# Fitting a minibinder to a DUF262 domain

A protein surface that mixes greasy side chains, open backbone and charged loops asks several things of a binder at once. Hydrophobic groups must be covered, hydrogen bonds lined up and charges given suitable neighbors. The target here, a DUF262 domain-containing protein from Gammaproteobacteria, posed that problem for a 63-residue minibinder.

Target sequence: MAGANKIMSSNPRLASLLSDVERGNIKIPAFQRDYVWIDEQIMGLLDSIYCGYPVGSLLLWSTREELKHERNVGGFNLPSLADEYPVSYVLDGQQRLTTLFGVFNSDKDTNDKELAARFNVCFIPSTKEFVHASVADPTNSINLNAILDTTKLLPEMQKFSTEDQKEIAALTEKI

Starting binder: QITNREYALRRAERILKKLQEEFPNIPENSEAELVFLGDADGLVDFDFPDDDDDDIDFAALVQ

Here is the predicted structure of the unmutated complex.
Amino acid sequence: MAGANKIMSSNPRLASLLSDVERGNIKIPAFQRDYVWIDEQIMGLLDSIYCGYPVGSLLLWSTREELKHERNVGGFNLPSLADEYPVSYVLDGQQRLTTLFGVFNSDKDTNDKELAARFNVCFIPSTKEFVHASVADPTNSINLNAILDTTKLLPEMQKFSTEDQKEIAALTEKI
Amino acid sequence: QITNREYALRRAERILKKLQEEFPNIPENSEAELVFLGDADGLVDFDFPDDDDDDIDFAALVQ
């Protein structure tokens, strides 16, 4: 085990991190913990990422050991893919990772619709705020599940003014 | 006040120490990495919402 001075660090793009989760390269150990964040914590995390504020870190542990792990993230089923070793396990930050995976994948297949609905979050470009879709005005907001998928993003962009399109583009550059 | 990096390193050291105690034969080729999504060198408040590592039982995960 490396000590603290030997711990590597990185600052990847969010899309790359979430792709690694979806492909099974990053796994959440079965800690027997429920998702416990409330809406205010979800929106606060997104606000901090948007503003570039510190939001802590994820601690990953790469190993050839096979640990018990979750087969879904935030209730969303992952594609069945063969593992490529070593794999990384999330030892810290699983609530944050589950939140981020959920809000950008909220339209995907789920086995827990109540939990999945918590991640239905929109961005309002004119005010630069994040809100749950249930209280969002669809004429001035974009769902985060469209932000990281070009096939969804381009049609959604056409609904917005040039000024709002610039702000949505700025959001995509910040993540 | 401490930086996000300092906070993360303190947490990582605590968690990895617990991992070592519960898995004393951890393979030499295991590695730890800190992944930052925001400003790693910005100052942070304490009490991040994910601060729940005291309940980890690593031995139960190997079964």

The binder laid a helix across the target's Ile7, Leu59 and Leu91, paired a strand with the target's strands, and trailed a long acidic loop past Arg33 and Arg96. All structures and binding effects here are computed estimates that only experiments could confirm. Each variant was compared with the baseline, the best design up to that point.

## The tail and the loop after the helix

Changing the binder's Ile56 to Val left predicted affinity about the same, and the baseline stood. Both side chains rested on the target's Phe31, so the extra carbon of isoleucine seemed dispensable.

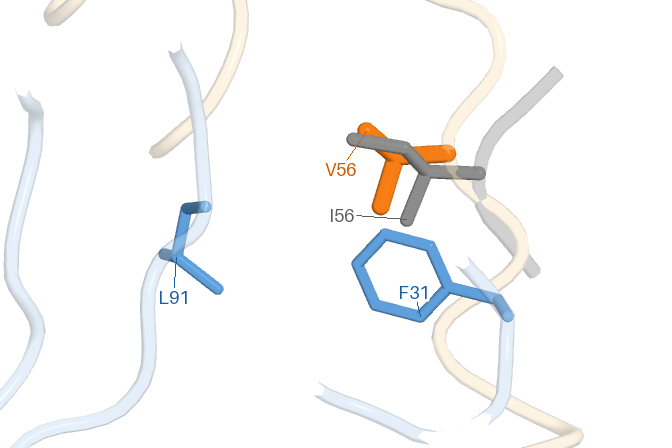
Ile56 to Val near the target's Phe31 and Leu91, with the old side chain gray, the new one orange and target residues blue. The close-ups each come from a single predicted structure, whose polar contacts are dashed; the text follows the consensus of the predictions, so the two can differ.

With Phe23 to Val, predicted affinity increased, and this variant became the baseline. The phenylalanine had leaned on the target's Leu67, whereas valine met Glu65. The binder also gained backbone hydrogen bonds from Asp39 to the target's Gly52 and from Ala60 to its Lys68. The smaller side chain may have let the binder settle more comfortably.

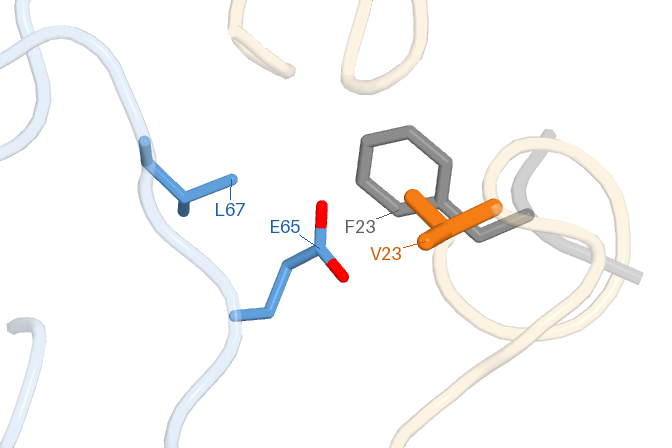
Phe23 to Val beside the target's Glu65 and Leu67.

## Where helix and strand meet the target

Ala32 to Met, in the binder's strand, decreased predicted affinity. Alanine had only grazed the target, while methionine reached Ile7 and Leu59 and formed a backbone hydrogen bond with Met8. However, the binder's Leu16 lost its hold on that same Ile7 and Leu59.

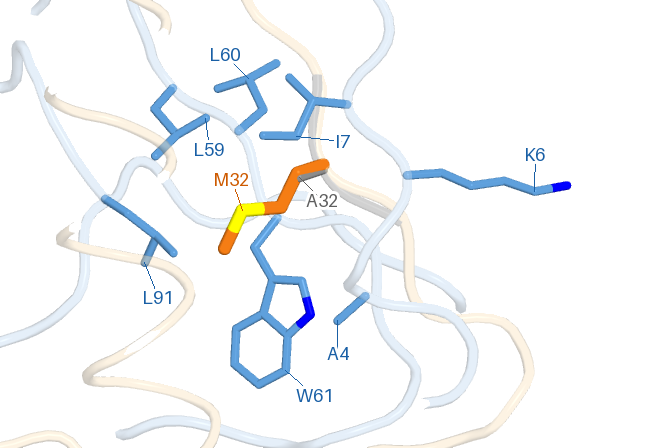
Ala32 to Met among target residues including Ile7, Leu59 and Trp61.

Predicted affinity also decreased with Ala32 to Leu. Leucine touched the target's Ile7, Leu59 and Trp61, and again the binder's Leu16 lost both partners. Both larger residues appeared to compete with the helix for the same hydrophobic surface, so alanine stayed.

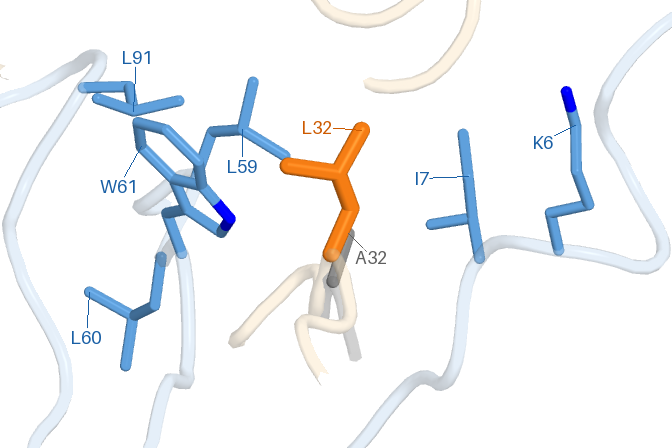
Ala32 to Leu near the target's Ile7, Leu59 and Trp61.

In the helix, Ile15 to Tyr brought a decrease in predicted affinity. Tyrosine kept isoleucine's target partners, Leu59, Leu91 and Asp92, but the binder lost backbone hydrogen bonds to Gly52 and Glu66. Accommodating the ring may have shifted the binder.

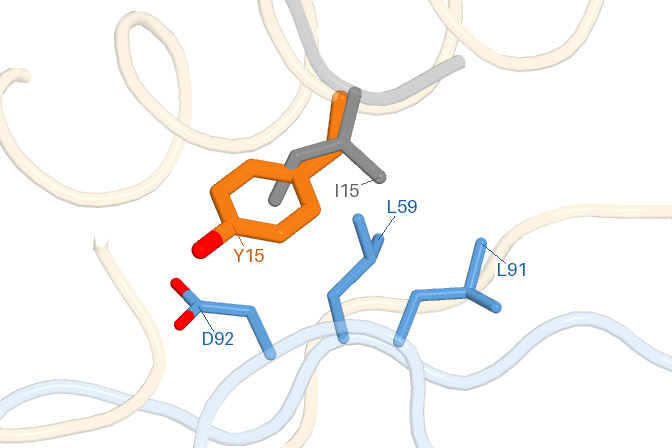
Ile15 to Tyr against the target's Leu59, Leu91 and Asp92.

Ala12 to Lys decreased predicted affinity sharply. Lysine still touched the target's Leu59, but the binder's Arg5 lost its hydrogen bond to Ser9, and Leu16 came away from Ile7. A long, charged side chain was probably hard to bury where a methyl group had sufficed.

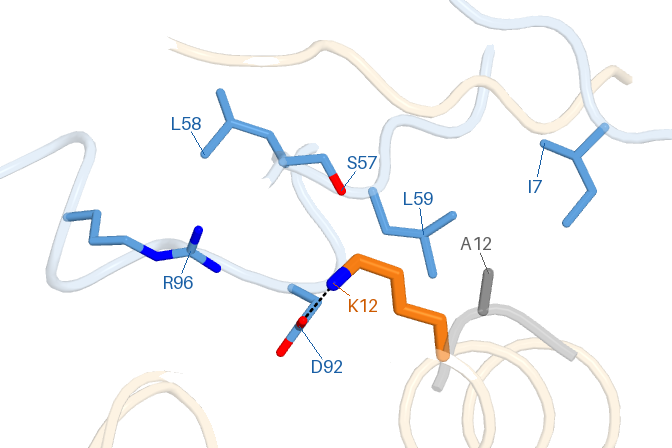
Ala12 to Lys with target residues including Ile7, Leu59 and Asp92.

## The acidic loop and the helix's polar residues

Together, Asp47 to Ile and Asp51 to Gly made little difference to predicted affinity and were not kept. The aspartates had only brushed the target, Asp47 at Gln41 and Asp51 around Gly93, and neither replacement made steady contact. These charges seemed to contribute little.

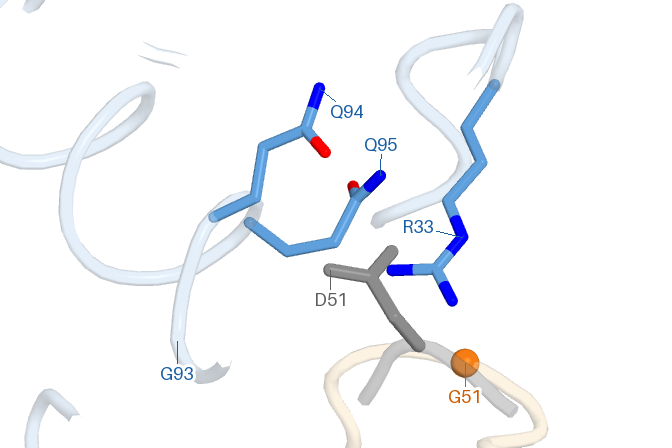
Asp51 to Gly near the target's Arg33, Gly93, Gln94 and Gln95.

Pairing Arg11 to Gln with Phe46 to Met decreased predicted affinity. Neutral glutamine gave up arginine's salt bridge to the target's Asp92. Methionine lost the phenyl ring's packing against the target's Pro54, Val55 and Gly56. Either loss could have been responsible, or both.

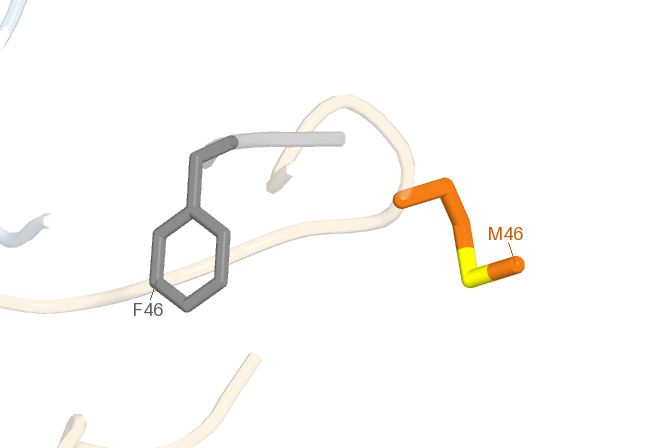
Phe46 to Met, with the old binder laid onto the new pose and no target residue close enough to draw.

Predicted affinity held roughly steady with Glu13 to Asp, so glutamate stayed. Both acids made only glancing contact with the target's Ala4, which probably left little for chain length to affect.

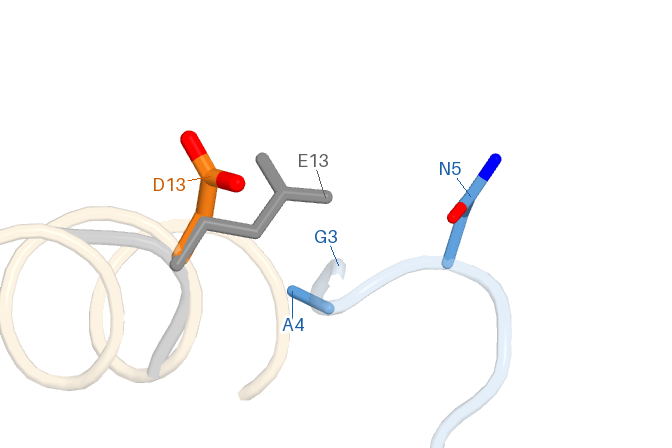
Glu13 to Asp near the target's Gly3, Ala4 and Asn5.

## The loops on either side of the strand

Asn29 to Asp, made alongside Phe48 to Trp, increased predicted affinity, and both changes entered the baseline. Asparagine had hardly touched the target's Ser62, whereas aspartate formed a salt bridge with Arg64. Tryptophan kept phenylalanine's contacts with the target's Trp37, Leu45 and Val55 and extended to Gly44 and Arg96. It also hydrogen-bonded to the backbone of Val55, which a phenyl ring, lacking the indole NH, cannot do. Both changes made chemical sense, but their contributions were not separated.

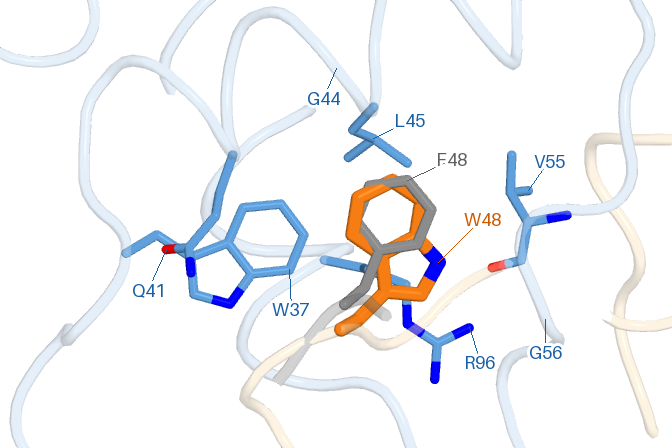
Phe48 to Trp among target residues including Trp37, Gly44, Leu45, Val55 and Arg96.

## The end of the tail and its neighbors

Val62 to Gly caused a large decrease in predicted affinity. Valine had only skimmed the target's loop from Glu65 to Lys68, and glycine made no steady contact, a difference too small to explain the drop. Glycine's flexibility may have loosened the tail.

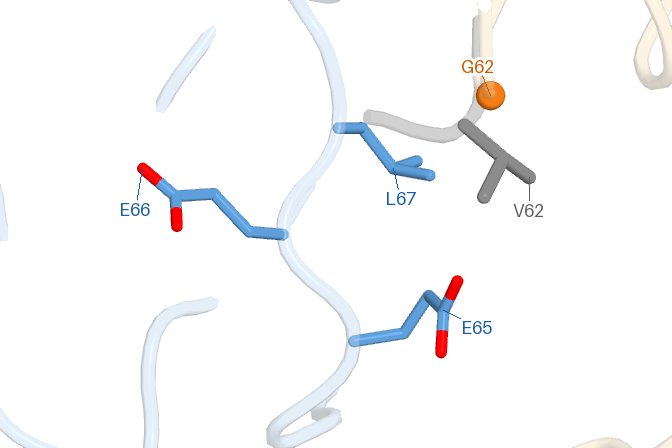
Val62 to Gly beside the target's Glu65, Glu66 and Leu67.

Next door, Gln63 to Asp left predicted affinity essentially unchanged and was not adopted. Glutamine had lain along the target's Glu66, Leu67 and Lys68, with a backbone hydrogen bond to Glu66. Aspartate gave up most of this, suggesting that these terminal contacts mattered little.

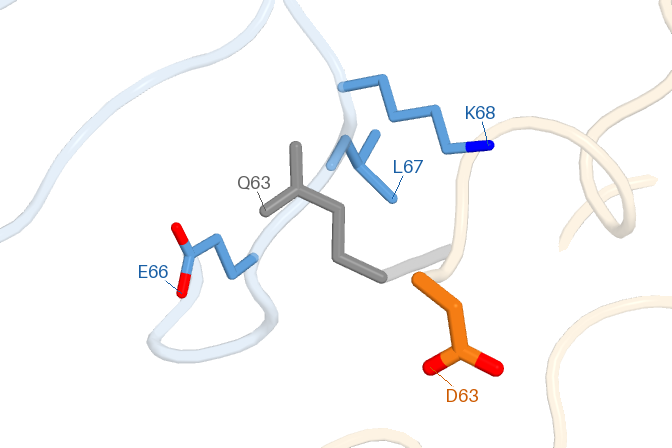
Gln63 to Asp near the target's Glu66, Leu67 and Lys68.

When Leu19 to Ile was combined with Leu61 to Phe, predicted affinity decreased steeply. Position 19 switched from the target's Trp61 to its Leu91. The new phenylalanine reached more hydrophobic residues, including the target's Trp61, Tyr89 and Leu91, but lost leucine's backbone hydrogen bond with Lys68. The binder's Ile26 also left Trp61. The ring may have crowded a shared patch, though neither change was tried alone.

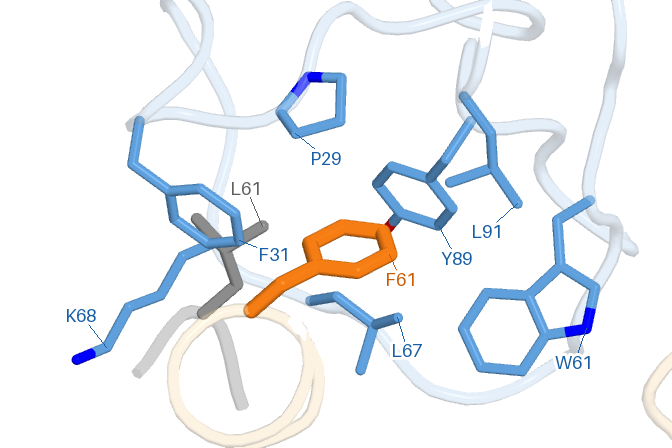
Leu61 to Phe among target residues including Phe31, Trp61, Leu67, Tyr89 and Leu91.

## The rim of the interface

Asp29 to Glu had no clear effect on predicted affinity, and aspartate remained. The salt bridge with the target's Arg64 survived, so a carboxylate on either length of side chain seemed to serve.

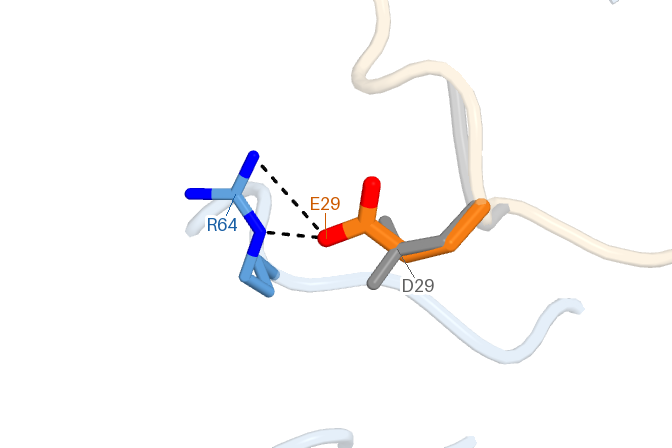
Asp29 to Glu beside the target's Arg64.

Predicted affinity stayed about level with Leu9 to Ile, leaving the baseline in place. Isoleucine lost leucine's contact with the target's Ile7, which apparently carried little weight.

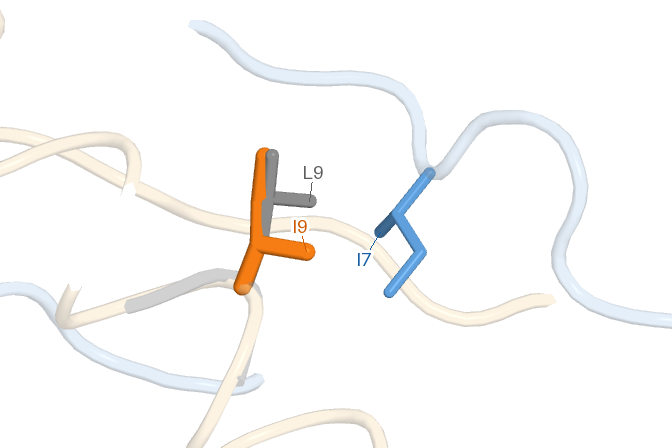
Leu9 to Ile near the target's Ile7.

Pro24 to Ala decreased predicted affinity. Neither residue made steady contact with the target, so direct contacts offered no explanation. Proline restricts the backbone and may have held the loop after the helix in a useful shape.

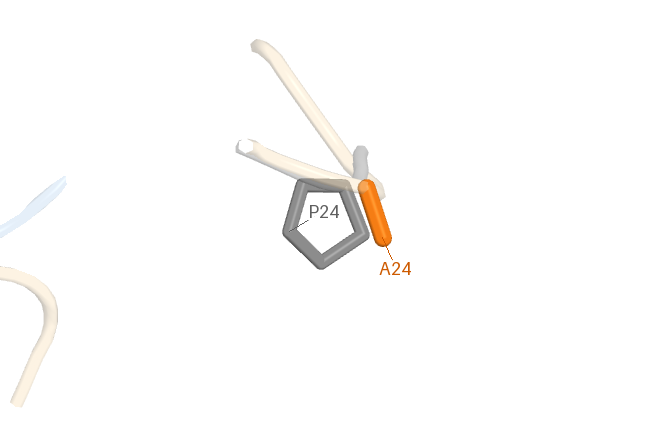
Pro24 to Ala, with no target residue close enough to draw.

Glu28 to Ile scarcely moved predicted affinity and was set aside. Glutamate had no steady partner, and isoleucine only grazed the target's Met1, probably burying too little surface to matter.

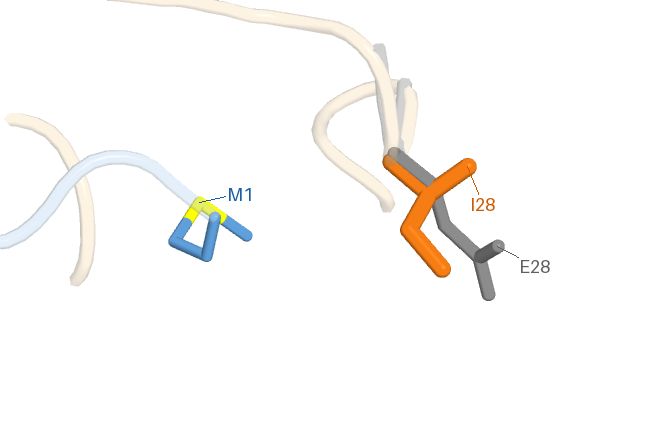
Glu28 to Ile near the target's Met1.

With Val62 to Ile, predicted affinity was again much the same, and valine stayed. Isoleucine turned a light touch on the target's Glu65 into steady packing. Set beside the glycine result, this suggested that having a branched side chain mattered more than its exact reach.

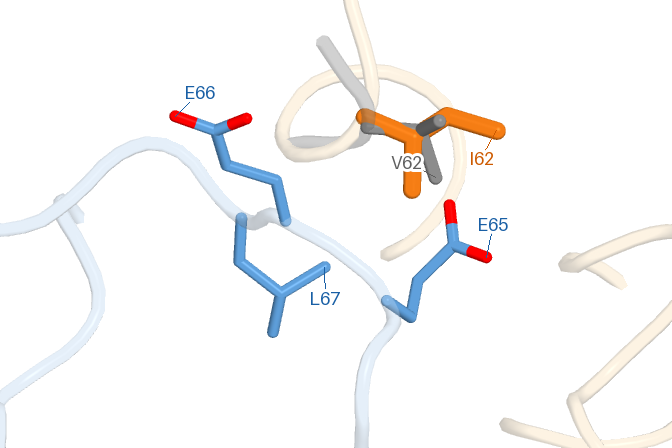
Val62 to Ile beside the target's Glu65, Glu66 and Leu67.

## The whole interface

The best design carried Phe23 to Val, Asn29 to Asp and Phe48 to Trp. Its predicted affinity was far higher than the starting binder's, and its interface was modelled with confidence.

Final binder: QITNREYALRRAERILKKLQEEVPNIPEDSEAELVFLGDADGLVDFDWPDDDDDDIDFAALVQ

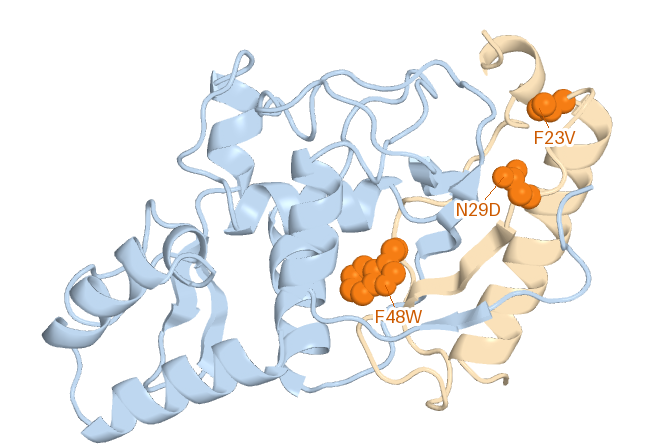
The final complex, with the target pale blue, the binder pale orange and the side chains that differ from the start as orange spheres.

The predictions favored a core of backbone pairing and closely fitted aliphatic side chains. Binder residues 31 and 33 to 36 hydrogen-bonded to the target's strands, while Ile15, Leu16, Leu19 and Leu34 covered its Ile7, Leu59, Trp61 and Leu91. Within that core, alanine was preferred at binder positions 12 and 32, and isoleucine over tyrosine at 15.

In the binder's loops, the predictions favored valine over phenylalanine at 23, proline at 24, and valine or isoleucine at 62. They also favored the combination of an acid at 29, facing the target's Arg64, and tryptophan at 48, against its Trp37, Leu45 and Val55. The binder's Arg11 and Phe46 looked worth keeping, as did Leu19 and Leu61, although each pair was only changed together.

The changes to avoid were added bulk or buried charge near the target's Leu59, and greater backbone freedom at binder positions 24 and 62. Extra contacts from a larger side chain were a poor guide to predicted affinity when its neighbors lost theirs.